# Substitutions in an antibody Fv modelled against an IstB-like ATP-binding domain

The target was an IstB-like ATP-binding domain-containing protein from Actinomycetes.

Target sequence: MNPTSNALRASLKALRLPGMLETLDARLVQAHGGQLGHLDFLQVLCQDEITRRETVAFQRRLQRAKFEQQVTLVALFTS

Starting Fv, with heavy (HC) and light (LC) chains each numbered sequentially: VH: QVQLQESGAEVMKPGASVKISCKATGYTFLGYTMEWMKQRPGGGLEYIGEIYPLYGSTYYNEKFKGKATFTADTSSNTAYMQLSSLTSEDSAVYYCARGGTAADYWGQGTTLTVSS VL: DIELTQSPATLSVTPGDSVSLSCRASQSVDDYLHWYQQKSHEPPRLLIKYALLLESGIPSRFSGSGSGTDFTLSINSVETEDFGMYFCGQSAGWTNTFGGGTKLEIK

Here is the predicted structure of the unmutated complex.
């Protein structure tokens, strides 16, 4: 068992970084295979969380825009 | 194509132990956690815990500590859950699922019946 | 543990109706709330992760909304294949938990 891996997962959970948790093991496989150095590993893990957040934020903006359009149409037809 | 194949249904007597297998194909086994869930009659789902095959690390829901034990065989891409000291309360369908955050692929389920 | 409360327990509808299913968390789960569908005699299937991201292959009539503690799964124009159980699940807390489910059944 690798106690550092458990501590890292606990830290990511406590910090609420599920984008990092989701890909952590896949990125570790890449690092074990020599495909990623330490800085590259950290950078891509951070980017995974950033990408998740941007994807969710984009979807929320899209839903907000659709809702505002719908509310405007209802107000026009019910006034 | 991601596929999780569980072992077949089991009928066991109280006090026995059982080991349920979950063979993974179609993805890098070491790159994902394997989660285990219990579904009792009536439909409720309970998370039992998970294993991280890369290091063999495990996490157990406190309710299942001492009941469930997870292992993985990385040479056969197979995860295992052993349930010990079986009682009628352990009668349920047990699922393995590929995790990480959301459980995106599920096994077909293993029905366990514990009866005297 | 973070408790998830789903309501209603049962929704009886006719194909073509639009419905909303509620999931409420006992404490904030941010957007780490996922929706699953389970048809009779089948394993659950992931529909939506992170509250609003539709999984590949899931019809666009499904959508999710909410954050924090209050979440909704919406089905626009229910089809006959949509009947079954719907669960929410959270991955924010130390231990994952699921809601009790909502049964969507034909009226």
């Amino acid at each position: 068992m690798n106690p550092t891996s458990n501590a890292l997962r606990a830290s990511l959970k406590a910090l609420r970084l599920p984008g990092m948790l989701e890909t952590l093991d896949a990125r570790l496989v890449q690092a074990h295979g020599g495909q990623l150095g330490h800085l590259d590993f950290l950078q891509v893990l951070c980017q995974d969380e950033i990408t998740r957040r941007e994807t969710v934020a984009f979807q929320r903006r899209l839903q907000r825009a659709k809702f505002e359009q719908q509310v405007t149409l209802v107000a026009l037809f019910t006034s | 194509q991601v596929q999780l194949q569980e072992s077949g249904a089991e009928v066991m007597k109280p006090g026995a132990s059982v080991k349920i297998s979950c063979k993974a194909t179609g993805y890098t086994f070491l790159g994902y956690t394997m989660e285990w869930m219990k579904q009792r009659p009536g439909g409720g789902l309970e998370y039992i815990g998970e294993i991280y095959p890369l290091y063999g690390s495990t996490y157990y829901n406190e309710k299942f500590k001492g009941k469930a034990t997870f292992t993985a065989d990385t040479s056969s891409n197979t995860a295992y859950m052993q349930l010990s000291s079986l009682t009628s309360e352990d009668s349920a369908v047990y699922y393995c699922a590929r995790g990480g955050t959301a459980a995106d692929y599920w096994g077909q389920g293993t029905t366990l019946t514990v009866s005297s | 543990d973070i408790e998830l409360t789903q309501s209603p327990a049962t929704l009886s509808v006719t194909p073509g109706d639009s419905v909303s299913l509620s999931c409420r968390a006992s404490q904030s789960v941010d957007d780490y709330l996922h929706w699953y569908q389970q048809k009779s005699h089948e394993p659950p299937r992931l529909l939506i992760k992170y509250a609003l991201l539709l999984e590949s292959g899931i019809p666009s009539r499904f959508s999710g909304s909410g954050s924090g503690t209050d979440f909704t799964l919406s089905i626009n124009s229910v089809e006959t294949e949509d009947f079954g159980m719907y669960f929410c699940g959270q991955s924010a807390g130390w231990t994952n938990t699921f809601g009790g489910g909502t049964k969507l059944e034909i009226k």

All structures and binding changes here were computed, and none was checked by measurement.

## 1. HC Leu30 and LC Gly93

Lysine in place of HC Leu30, together with tyrosine in place of LC Gly93, reduced predicted binding. Leu30 in CDR-H1 had only grazed target Asp25 and Val29, while Gly93 in CDR-L3 had hydrogen-bonded to target Lys13 through its backbone. The variant could not be placed reliably on the target, and neither substitution could be blamed alone.

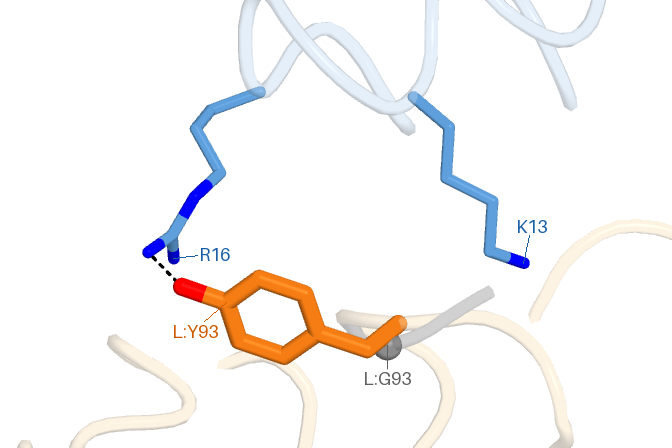
Tyrosine in place of LC Gly93 near target Lys13 and Arg16, with the old side chain gray, the new one orange and target residues blue. These views use one predicted model apiece and draw its polar contacts as dashes; only those that persist from model to model count as bonds in the text.

## 2. HC Tyr52

Isoleucine in place of HC Tyr52 brought a large predicted loss. The CDR-H2 tyrosine had rested against target Arg9, and no dependable binding pose emerged with isoleucine. A side chain that branches next to the backbone may have fitted this spot poorly.

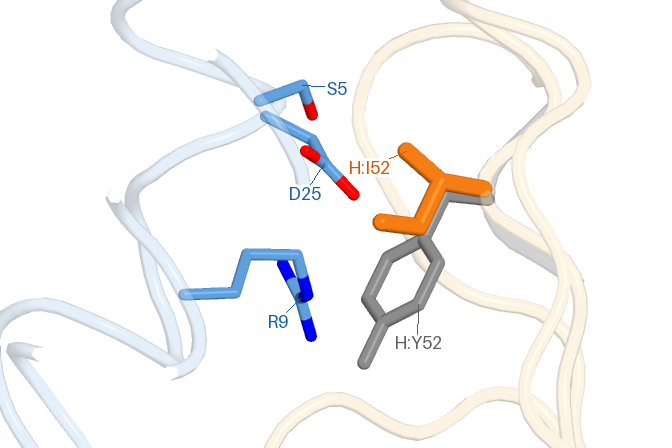
Isoleucine in place of HC Tyr52, with target Ser5, Arg9 and Asp25.

## 3. LC Gly93

With isoleucine in place of LC Gly93, the modelled interface improved, and this variant became the current lead. Where glycine had offered a backbone hydrogen bond to target Lys13, isoleucine lay against target Arg16, whose aliphatic stem probably suited a nonpolar partner.

The neighbours shifted too. LC Tyr32 gained a hydrogen bond to target Glu49 and LC Trp94 reached target Arg9, while LC Tyr32 and Ala92 stopped packing against target Arg16 and LC Tyr50 left target Pro18.

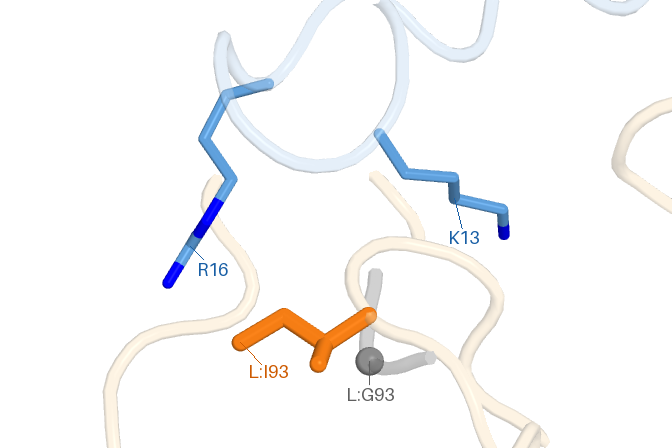
Isoleucine in place of LC Gly93, with target Lys13 and Arg16.

## 4. LC Trp94

Isoleucine in place of LC Trp94 made the Fv far less likely to bind, by the model. The broad CDR-L3 indole had covered target Arg9, Ala10 and Lys13, and the variant's position on the target was uncertain. In this background, the smaller side chain may have left too much of that helix uncovered.

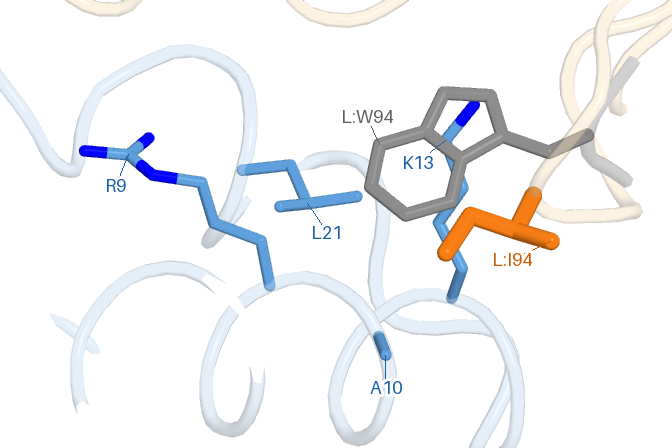
Isoleucine in place of LC Trp94, with target Arg9, Ala10, Lys13 and Leu21.

## 5. LC Val29 and Leu53

Arginine in place of LC Val29 and phenylalanine in place of LC Leu53 sharply reduced predicted binding. Val29 in CDR-L1 had brushed target Arg16, and Leu53 in CDR-L2 had nestled against target Thr55, Val56 and Gln59. No trustworthy pose remained. Repulsion between the arginines or crowding by the ring could have been responsible.

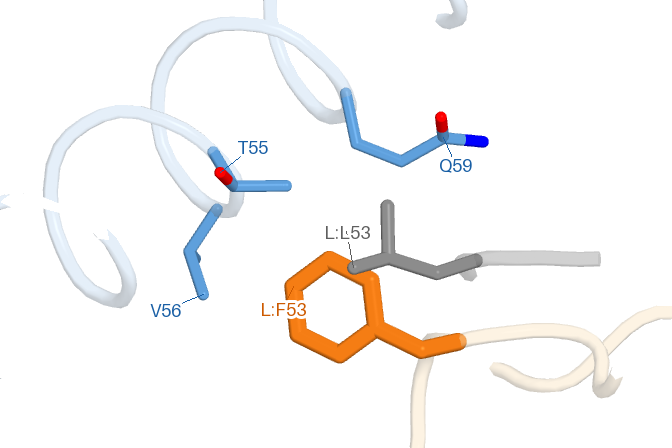
Phenylalanine in place of LC Leu53, with target Thr55, Val56 and Gln59.

## 6. HC Thr58 and LC Ser91

Pairing isoleucine in place of HC Thr58 with glutamate in place of LC Ser91 gave a large predicted loss. Thr58 had made only slight contact with target Met1 and Asn6, and the Ser91 backbone had hydrogen-bonded to target Lys13. Glutamate beside a lysine might look attractive, but the model found no convincing complex, and the two effects could not be separated.

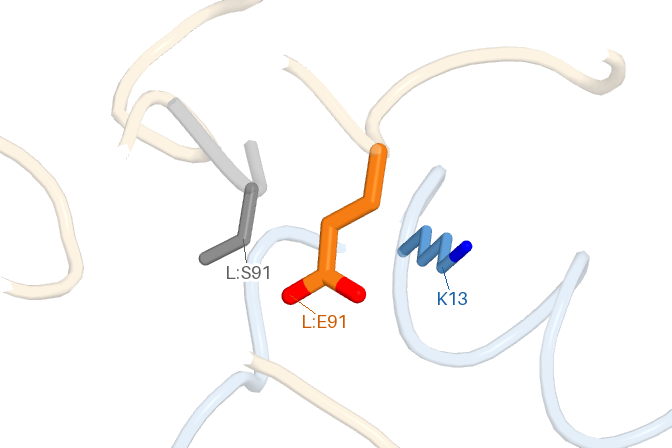
Glutamate in place of LC Ser91, with target Lys13.

## 7. HC Ser57

The modelled interface deteriorated badly with isoleucine in place of HC Ser57. The CDR-H2 serine had hydrogen-bonded to target Ser5 and Asn6, whereas isoleucine merely leaned on them, probably leaving polar groups without a partner.

LC Trp94 also lost its packing against target Arg9 and Ala10, and LC Tyr32 its bond to target Glu49. Renewed contacts of LC Tyr32 with target Arg16 and LC Tyr50 with target Pro18 did not compensate.

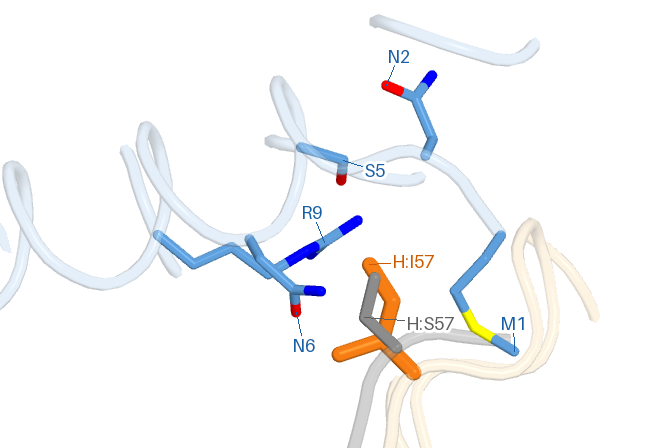
Isoleucine in place of HC Ser57, with target Met1, Asn2, Ser5, Asn6 and Arg9.

## 8. LC Tyr50

Phenylalanine in place of LC Tyr50 left the Fv much less likely to bind, by the model. The CDR-L2 tyrosine had hydrogen-bonded to target Glu22 and lain against target Arg52 and Val56. Removing just its hydroxyl left no reliable pose, which suggested that the bond to the carboxylate was an important anchor.

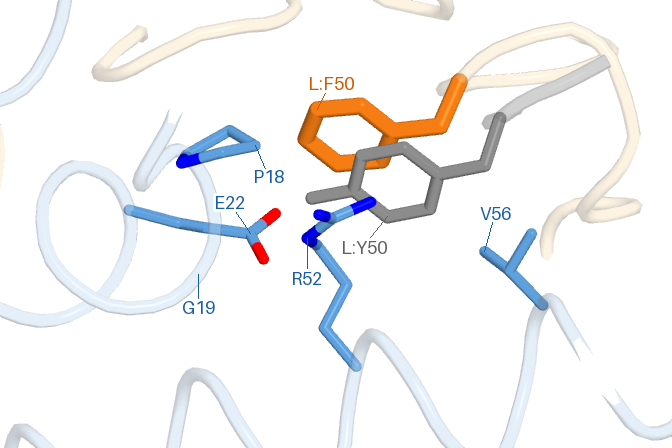
Phenylalanine in place of LC Tyr50, with target Pro18, Gly19, Glu22, Arg52 and Val56.

## 9. HC Tyr55 and LC Trp94

Predicted binding fell steeply with leucine in place of both HC Tyr55 and LC Trp94. Tyr55 in CDR-H2 had packed against target Asn2 and Ser5 and hydrogen-bonded to target His32, while Trp94 had spanned target Arg9, Ala10 and Lys13. The complex could no longer be modelled with confidence. Leucine offers neither a broad ring nor a polar group, and either substitution may have contributed.

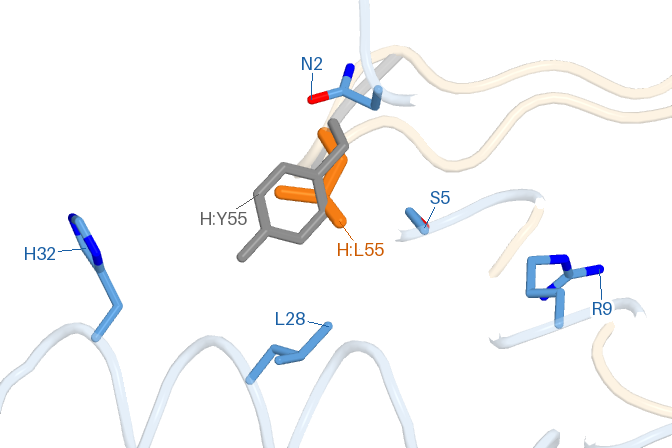
Leucine in place of HC Tyr55, with target Asn2, Ser5, Arg9, Leu28 and His32.

## 10. HC Gly100

A large predicted loss followed from histidine in place of HC Gly100. The CDR-H3 glycine had sat in light contact with target Pro18 and Glu22, and the variant had no well-defined pose. The loop may have needed glycine's small size or its backbone freedom.

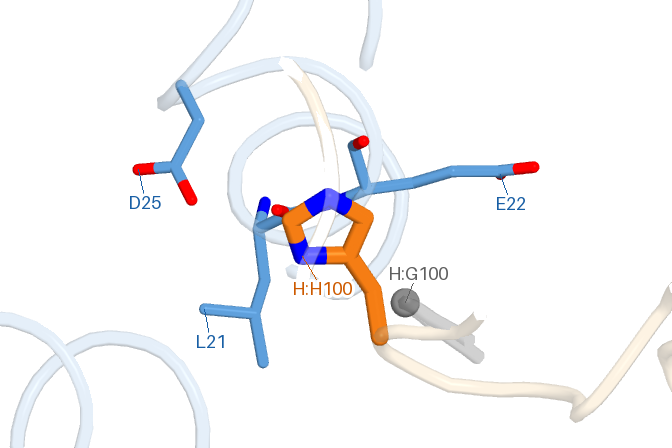
Histidine in place of HC Gly100, with target Leu21, Glu22 and Asp25.

## 11. HC Leu54

Glycine in place of HC Leu54 left predicted binding essentially unchanged, and the current lead was kept. The CDR-H2 leucine had packed against target Leu28, Val29 and His32, but glycine made no lasting contact. HC Tyr55 also lost its bond to target His32, and LC Trp94 its packing against target Ala10. The contacts did not explain why these losses cost so little.

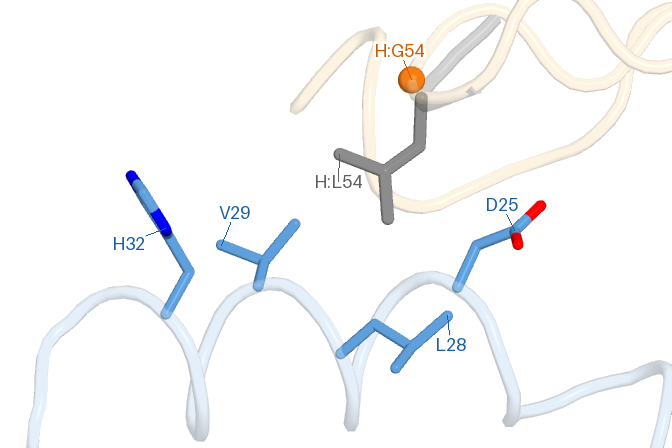
Glycine in place of HC Leu54, with target Asp25, Leu28, Val29 and His32.

## 12. LC Asp30

With asparagine in place of LC Asp30, predicted binding was greatly reduced. The CDR-L1 aspartate had formed a salt bridge with target Arg16, and no credible pose was found without it. Asparagine is nearly the same shape but neutral, so the charge was probably what mattered.

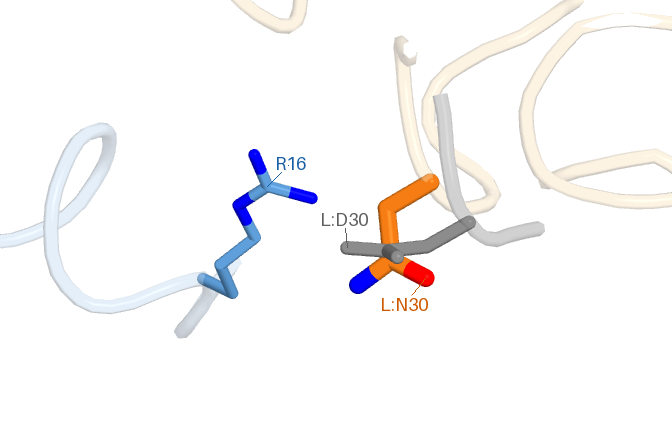
Asparagine in place of LC Asp30, with target Arg16.

## 13. HC Tyr52

Alanine in place of HC Tyr52 produced a predicted gain and was carried into the current lead alongside LC Ile93. Tyrosine had packed against target Arg9, Leu21 and Asp25, whereas alanine only skimmed Arg9 and Asp25. Fewer contacts did not explain a gain. Possibly the methyl group relieved crowding that isoleucine had not, although variant 2 had a different background.

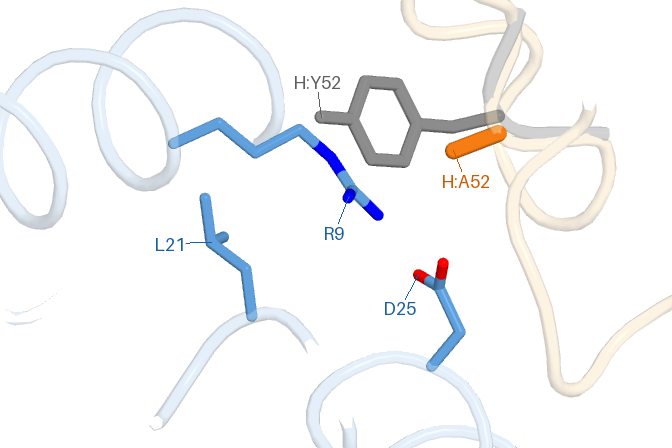
Alanine in place of HC Tyr52, with target Arg9, Leu21 and Asp25.

## 14. HC Gly56 and LC Tyr32

Aspartate in place of HC Gly56, with phenylalanine in place of LC Tyr32, made little difference to predicted binding, and neither was kept. HC position 56 just touched target Met1 both before and after. In CDR-L1, phenylalanine retained the packing against target Pro18 and Arg52 and added target Arg16, but gave up the hydrogen bonds to target Glu49 and Arg52. LC Tyr50 also stopped packing against target Glu22. The Tyr32 hydroxyl appeared dispensable, unless the aspartate masked its loss.

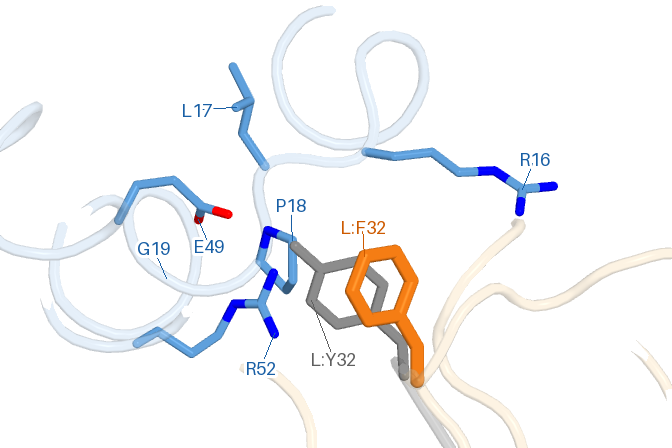
Phenylalanine in place of LC Tyr32, with target Arg16, Pro18, Glu49 and Arg52.

## 15. LC Tyr32 and Trp94

Valine in place of LC Tyr32 and isoleucine in place of LC Trp94 made the Fv more likely to bind, by the model, and both joined the current lead. Valine kept the contact with target Pro18 but shed tyrosine's packing against target Arg52 and its bonds to target Glu49 and Arg52. Isoleucine held on to target Ala10 but not Arg9 or Lys13, and LC Ile93 no longer packed against target Arg16.

These thinner contacts did not account for the gain. The same Ile94 had brought a large predicted loss in variant 4, so its effect apparently depended on LC Val32, HC Ala52 or both. Several smaller side chains together may have let the Fv settle differently.

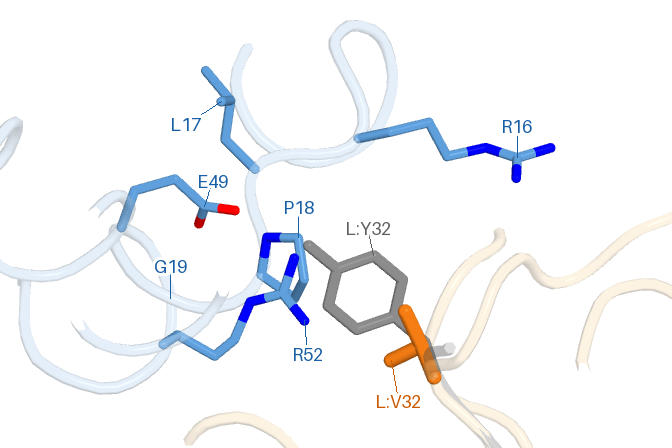
Valine in place of LC Tyr32, with target Arg16, Pro18, Glu49 and Arg52.

## 16. HC Pro53

Predicted binding held about level with leucine in place of HC Pro53, so the current lead stood. The CDR-H2 proline had made no consistent contact, and leucine only grazed target Asp25. The position was probably too peripheral to matter much.

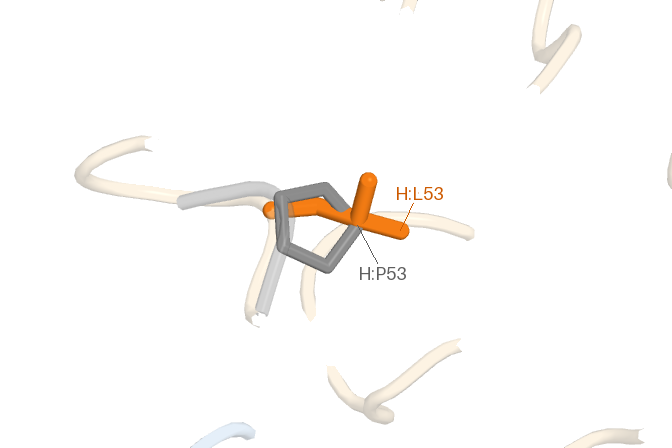
Leucine in place of HC Pro53, with no target residue close enough to be drawn.

## 17. HC Thr28 and Gly100

The modelled interface deteriorated with proline in place of HC Thr28 and phenylalanine in place of HC Gly100. Proline lost threonine's faint contact with target Val29. Glycine had brushed target Leu21 and Glu22, whereas phenylalanine pressed against Glu22, and HC Thr101 moved from that glutamate to target Pro18. HC Ser57 gained a hydrogen bond to target Asn6. As with histidine in variant 10, a ring at position 100 may have been too bulky, though the proline could also have contributed.

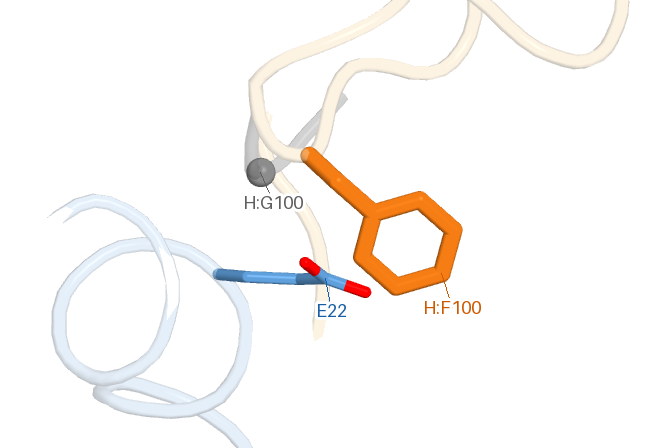
Phenylalanine in place of HC Gly100, with target Glu22.

## The final design and what the predictions favored

Variant 15 was the best overall, carrying HC Ala52 and LC Val32, Ile93 and Ile94. Its predicted binding was far better than that of the starting Fv, and its interface was modelled with confidence.

Final sequence: VH: QVQLQESGAEVMKPGASVKISCKATGYTFLGYTMEWMKQRPGGGLEYIGEIAPLYGSTYYNEKFKGKATFTADTSSNTAYMQLSSLTSEDSAVYYCARGGTAADYWGQGTTLTVSS VL: DIELTQSPATLSVTPGDSVSLSCRASQSVDDVLHWYQQKSHEPPRLLIKYALLLESGIPSRFSGSGSGTDFTLSINSVETEDFGMYFCGQSAIITNTFGGGTKLEIK

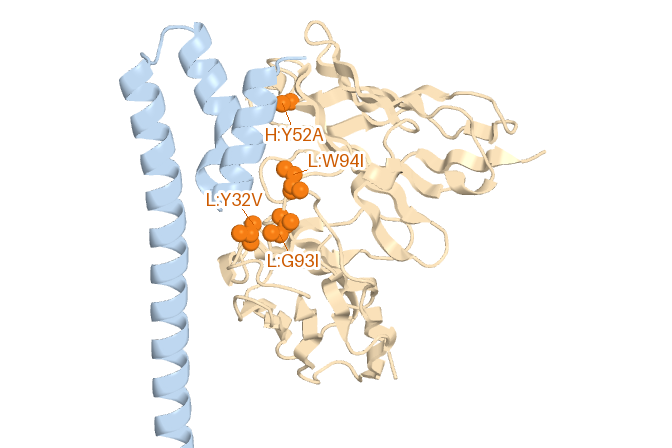
The final complex, with the target pale blue, the binder pale orange and the side chains that differ from the start as orange spheres.

The predictions most clearly favored specific polar partners: a carboxylate at LC 30 for target Arg16, a tyrosine hydroxyl at LC 50 for target Glu22, and a small hydrogen-bonding residue at HC 57 near target Ser5 and Asn6.

The final model also kept salt bridges from LC Asp31 to target Arg52 and from LC Lys49 to target Glu22. LC Leu52 and Leu53 lay along the target helix from Thr55 to Gln63, HC Tyr55 bonded to target His32, and CDR-L3 hydrogen-bonded to target Lys13. None of these was tested in isolation.

Elsewhere, the predictions favored modest nonpolar side chains: alanine at HC 52, isoleucine at LC 93 and, as a pair in that background, valine at LC 32 and isoleucine at LC 94, facing target Pro18 and Ala10. HC 53 and 54 tolerated the substitutions tried. The model disfavored removing the key charge or hydroxyls, putting isoleucine at HC 52, placing a ring at HC 100, and shrinking LC Trp94 while HC Tyr52 and LC Tyr32 remained.